Biochemist: The target is an ATP-binding protein from Caudoviricetes.

Target sequence: MPDLYYSRRAAAVVTGRLEKIYPSPLDFNIIEAELCRVLLALASDYTQPWLQQHTVHINERTRYIVTIKTPTGVEGDLAVSWRLIEYDGRVVPYVTAIEPGYQM

Starting nanobody, numbered sequentially along the chain: EVQLVESGGGLVQPGGSLTLSCAASGFTFSLNQMAWYRQAPGKKRELVAGIAANGTPFYMDSVKGRFTISRDNAKNSVYLQMNSLRAEDTAVYYCAALADLNPNINKLTQYWGQGTLVTVSS

Structural biologist: All structures and binding effects here are computed predictions, not measurements.

Biochemist: Briefly, what does Q110→L in the binder's CDR3 do to binding?

Structural biologist: It greatly improves predicted binding. Glutamine only grazes the target, whereas leucine rests against target P2 and S44 and forms a backbone hydrogen bond with P2. Binder T109 gains a hydrogen bond to target D3, and binder Y111 meets target M1, although binder K107 loses its salt bridge to D3. The nonpolar side chain probably helps seat the loop along the target's N-terminus. This becomes the working design.

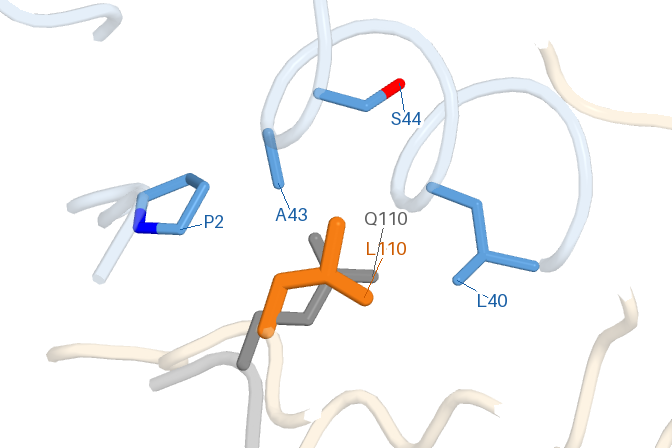
Q110→L, with the old side chain gray, the new one orange, and target P2, L40, A43 and S44 blue. Only one of the repeated predictions is pictured each time, with dashes for its possible hydrogen bonds; the description keeps to bonds found in a majority of the models.

Biochemist: Is the binder improved by A35→V in CDR1?

Structural biologist: It appears not; predicted binding worsens sharply. Both residues touch target L40, but with valine, binder Y37 loses its hydrogen bond to the L40 backbone and its contact with target S44. The branched side chain may crowd this helix.

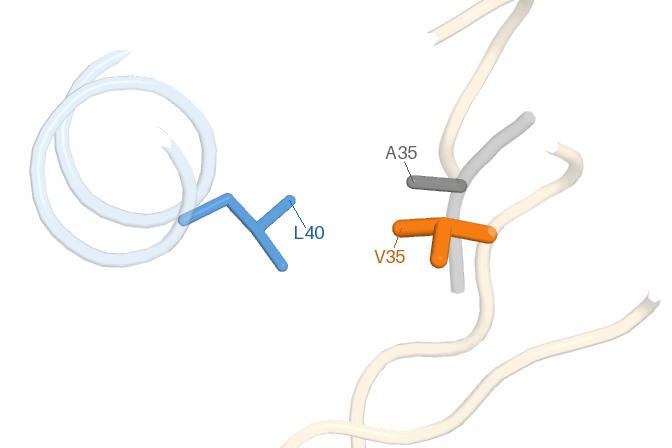
A35→V beside target L40.

Biochemist: Is A52→Y in CDR2 harmful or helpful to the complex?

Structural biologist: Very harmful, by prediction. Tyrosine keeps alanine's contact with target E32 and reaches target C36, but binder T56 parts from target N29. The ring may be too bulky for the loop to sit comfortably.

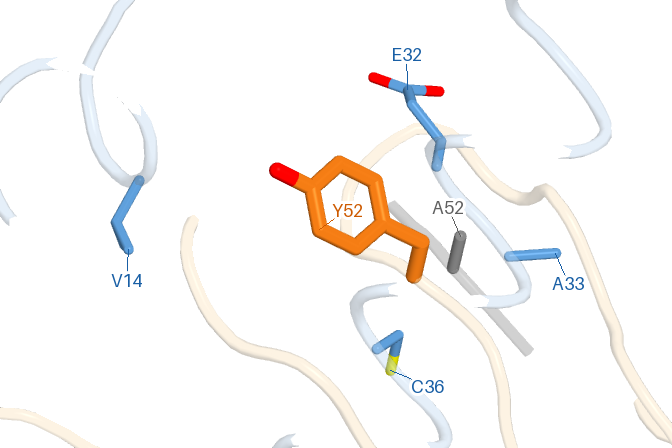
A52→Y with target V14, E32, A33 and C36.

Biochemist: Does D100→R in CDR3 hurt or help binding?

Structural biologist: It is predicted to help. Both residues hydrogen-bond to target Y6, so the contacts don't explain the gain, though a longer, positive side chain may suit the surroundings better. The working design now carries R100 alongside L110.

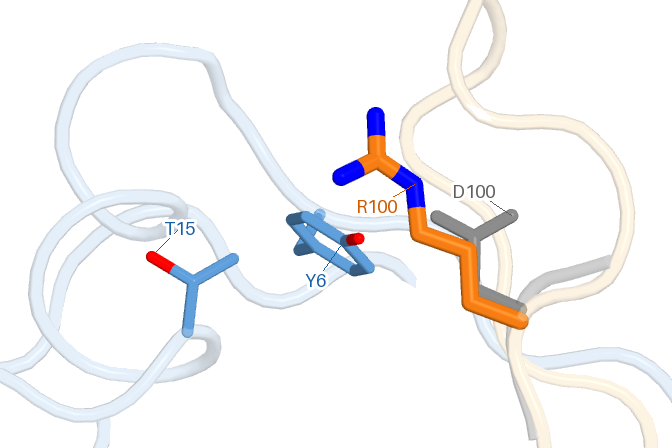
D100→R with target Y6 and T15.

Biochemist: Where does the Y111→D variant, in CDR3, stand against the working design?

Structural biologist: Far behind in predicted binding. Tyrosine lies against target M1, while aspartate finds no steady partner. The binder shifts, and its A35 and Y37 lose their packing against target L40 and S44, respectively. A small, charged group is probably a poor substitute for a ring beside methionine.

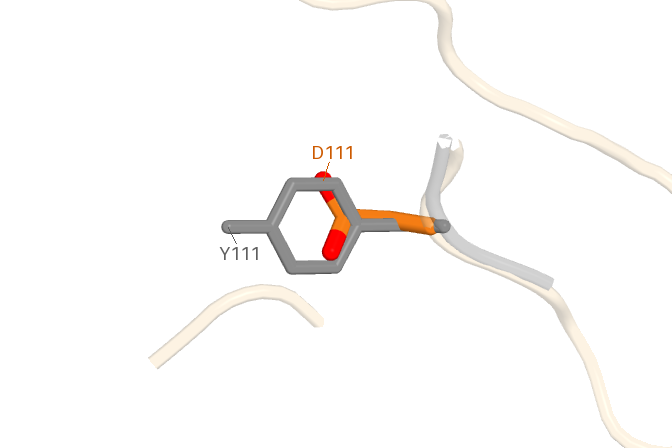
Y111→D, with the old binder laid onto the new pose.

Biochemist: And the effect of Q33→I in CDR1?

Structural biologist: Essentially none is predicted. Isoleucine keeps glutamine's contact with target C36 and adds target L40, but the extra nonpolar contact brings no evident benefit. The working design keeps glutamine.

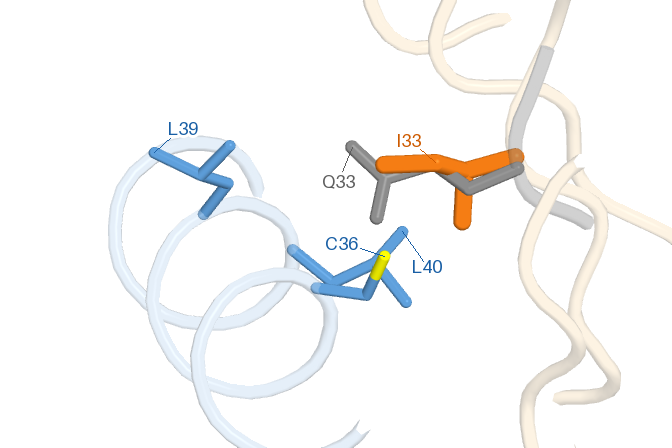
Q33→I with target C36, L39 and L40.

Biochemist: Does K107→N in CDR3 improve the binder?

Structural biologist: Apparently not; modelled binding weakens. Lysine lies along target D3 and Y5, while asparagine trades D3 for target P2. Binder T109 loses its hold on target M1 and D3, and binder L110 its backbone bond to P2. Lysine may keep this stretch aligned.

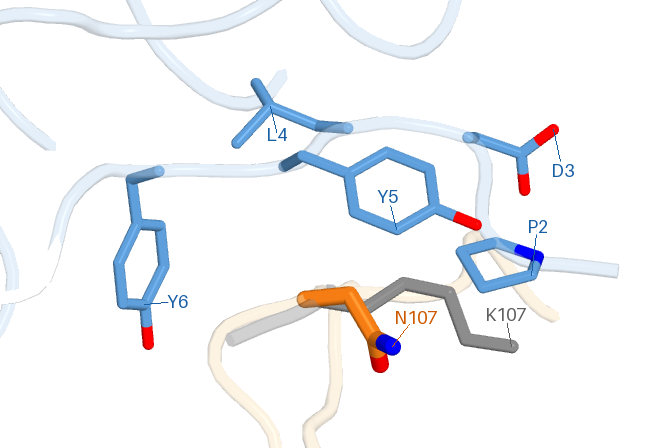
K107→N with target residues P2 through Y6.

Biochemist: Is L108→Y, also in CDR3, harmful or helpful?

Structural biologist: Strongly harmful in the prediction. The backbone bond to target L4 and the contact with target Y6 survive, but leucine's packing against L4 goes, as does binder R100's hydrogen bond to Y6. The larger ring seems to fit this nonpolar patch poorly.

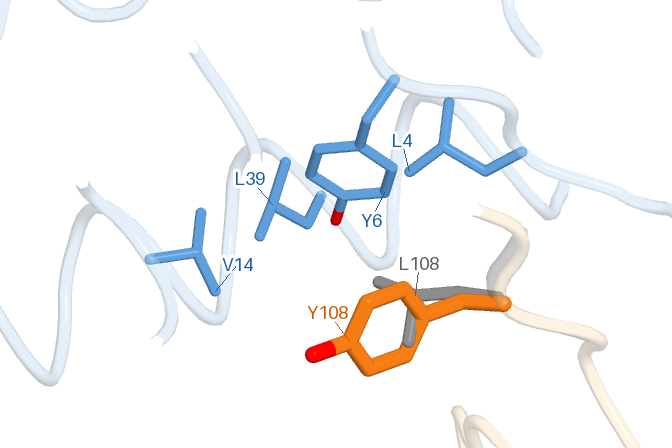
L108→Y with target L4, Y6, V14 and L39.

Biochemist: Tell me whether L110→V hurts or helps.

Structural biologist: It hurts predicted binding. Valine still touches target P2 and bonds to its backbone, but loses target A43 and S44. Together with glutamine's showing, that suggests this position needs both nonpolar character and enough reach to meet the helix.

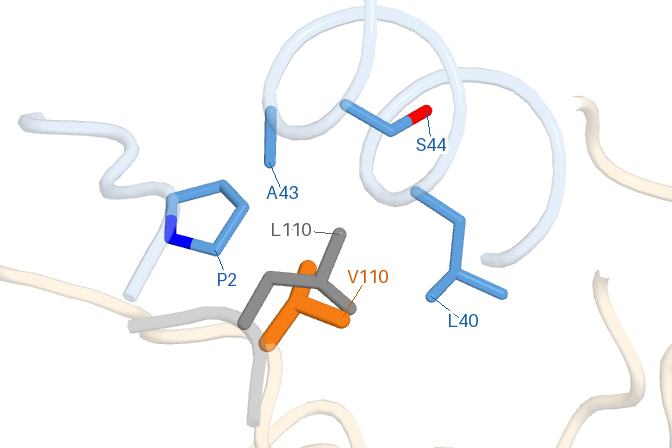
L110→V with target P2, L40, A43 and S44.

Biochemist: Where does I105→V in CDR3 leave the binder?

Structural biologist: Level with the working design, as computed. Isoleucine only skims target Y6, and valine skims Y5 and Y6, so there seems little to lose by shortening it. Isoleucine stays.

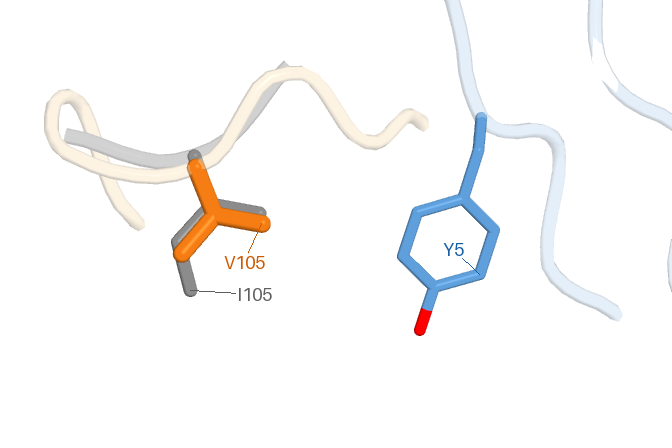
I105→V near target Y5.

Biochemist: Briefly, what about T56→K in CDR2?

Structural biologist: No real effect on predicted binding. Threonine touches target N29 and A33, and lysine keeps only N29. That contact with A33 appears dispensable, but the change is not carried forward.

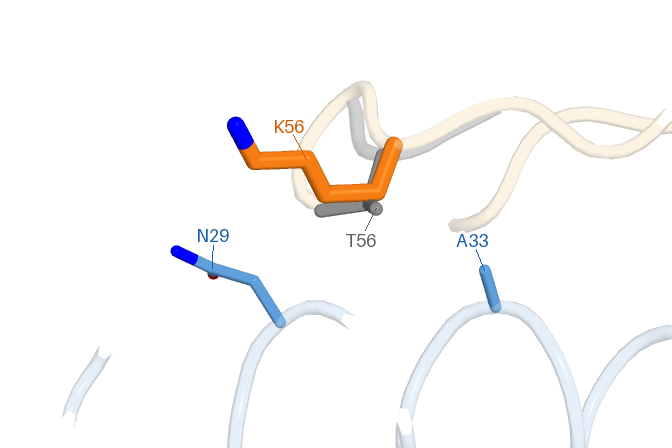
T56→K with target N29 and A33.

Biochemist: Is the binder improved by P57→E, next door?

Structural biologist: It appears not; the prediction hardly moves. Both residues merely brush target A33, so the new charge probably has little to act on. Proline remains.

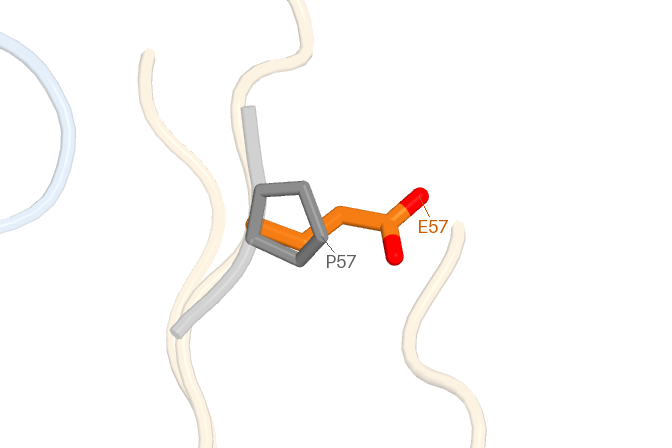
A close-up of P57→E in the binder.

Biochemist: Is K107→E harmful or helpful?

Structural biologist: Harmful to predicted binding. Like asparagine, glutamate keeps target Y5 and swaps D3 for P2, with the same losses at binder T109 and L110. New hydrogen bonds from the binder's backbone to target D3 don't compensate. Repulsion from D3 might contribute, but neutral asparagine also hurts, so losing lysine's fit is the likelier shared cause.

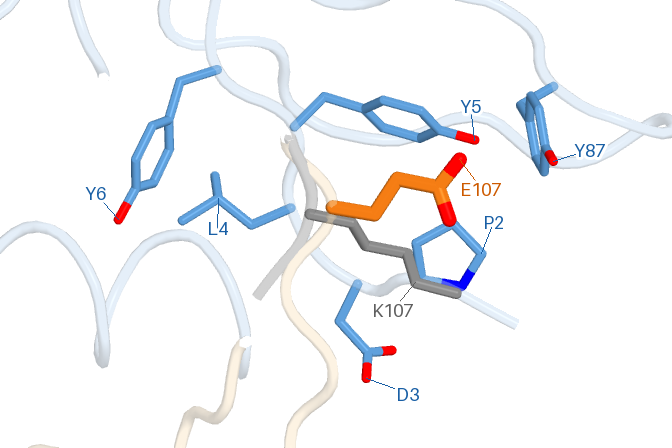
K107→E with target P2 through Y6, and Y87.

Biochemist: Does L98→K in CDR3 hurt or help?

Structural biologist: It hurts badly, in the model. Leucine nestles against target L39 and L40, whereas lysine leaves them and only grazes target Y6 and V14. Binder A35 and F58 also lose L40. A charge probably disrupts this whole hydrophobic cluster.

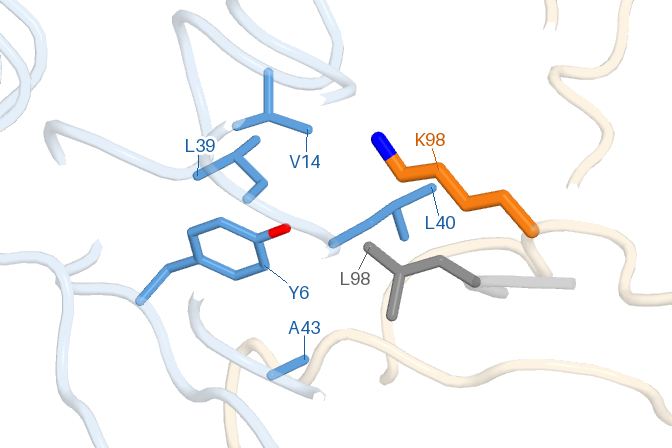
L98→K with target Y6, V14, L39, L40 and A43.

Biochemist: How does N106→V in CDR3 compare with the working design?

Structural biologist: It is predicted to fall far behind. Valine retains asparagine's backbone bond and contact with target Y6 and adds target R8, but binder R100 loses its hydrogen bond to Y6. Branching near the backbone may distort the loop.

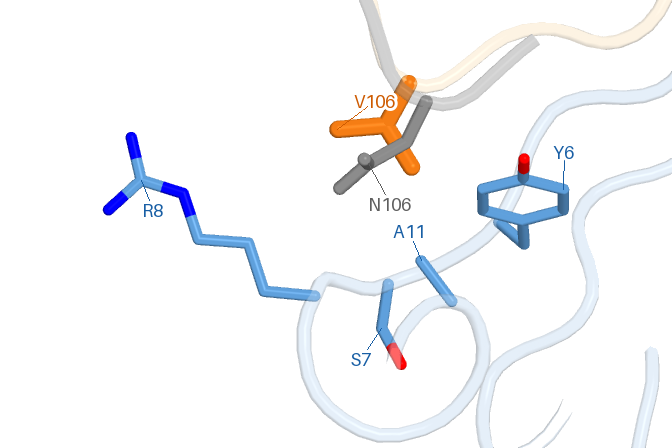
N106→V with target Y6, S7, R8 and A11.

Biochemist: What does N54→Y in CDR2 do to binding?

Structural biologist: Little or nothing, by prediction. Asparagine touches target E32; tyrosine keeps that contact, adds a backbone hydrogen bond there and reaches target F28. More contact need not mean a better binder, and asparagine stays.

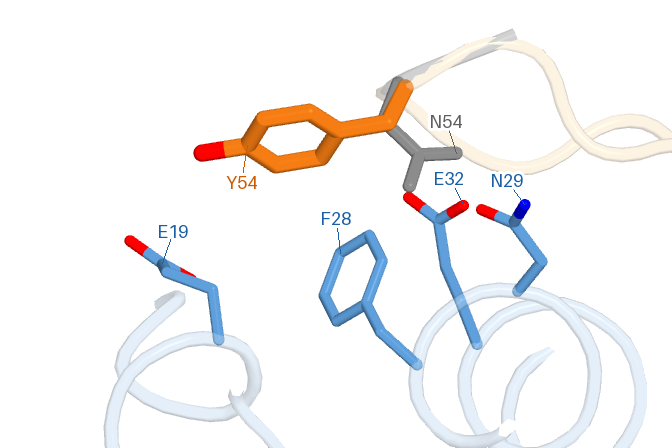
N54→Y with target E19, F28, N29 and E32.

Biochemist: Which design is best overall?

Structural biologist: The one combining Q110→L and D100→R. It is predicted to bind far better than the start, with a confidently modelled interface.

Its sequence: EVQLVESGGGLVQPGGSLTLSCAASGFTFSLNQMAWYRQAPGKKRELVAGIAANGTPFYMDSVKGRFTISRDNAKNSVYLQMNSLRAEDTAVYYCAALARLNPNINKLTLYWGQGTLVTVSS

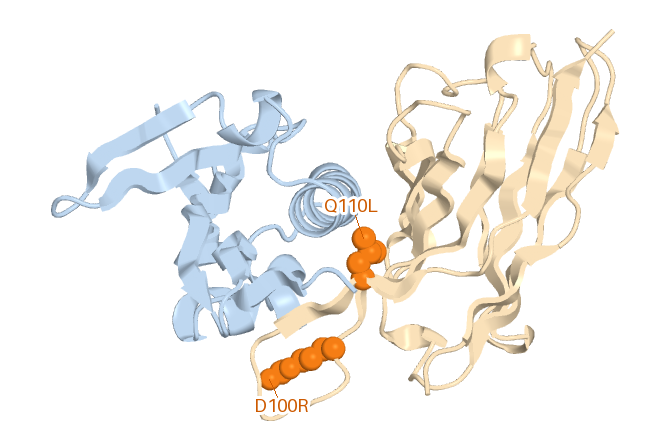
The whole complex, with the target pale blue, the binder pale orange, and binder R100 and L110 as orange spheres.

Biochemist: So what does this target want from a binder?

Structural biologist: The predictions favor a CDR3 running along the target's N-terminal strand, with binder N106, L108 and L110 bonding backbone to backbone with target Y6, L4 and P2. Side chains matter there too. The binder does best with asparagine at 106, lysine at 107, leucines at 108 and 110, tyrosine at 111 against target M1, and arginine at 100 beside target Y6.

They also favor a snug, largely nonpolar surface around target L40, supplied by binder L98, F58 and a small A35, with framework Y37 adding hydrogen bonds. On the binder, they argue against extra bulk at 35, 52 or 108, valine at 106, a shorter or polar residue at 110, and charge at 98 or 111. Binder positions 33, 54, 56, 57 and 105 tolerate the changes tried, with no predicted gain.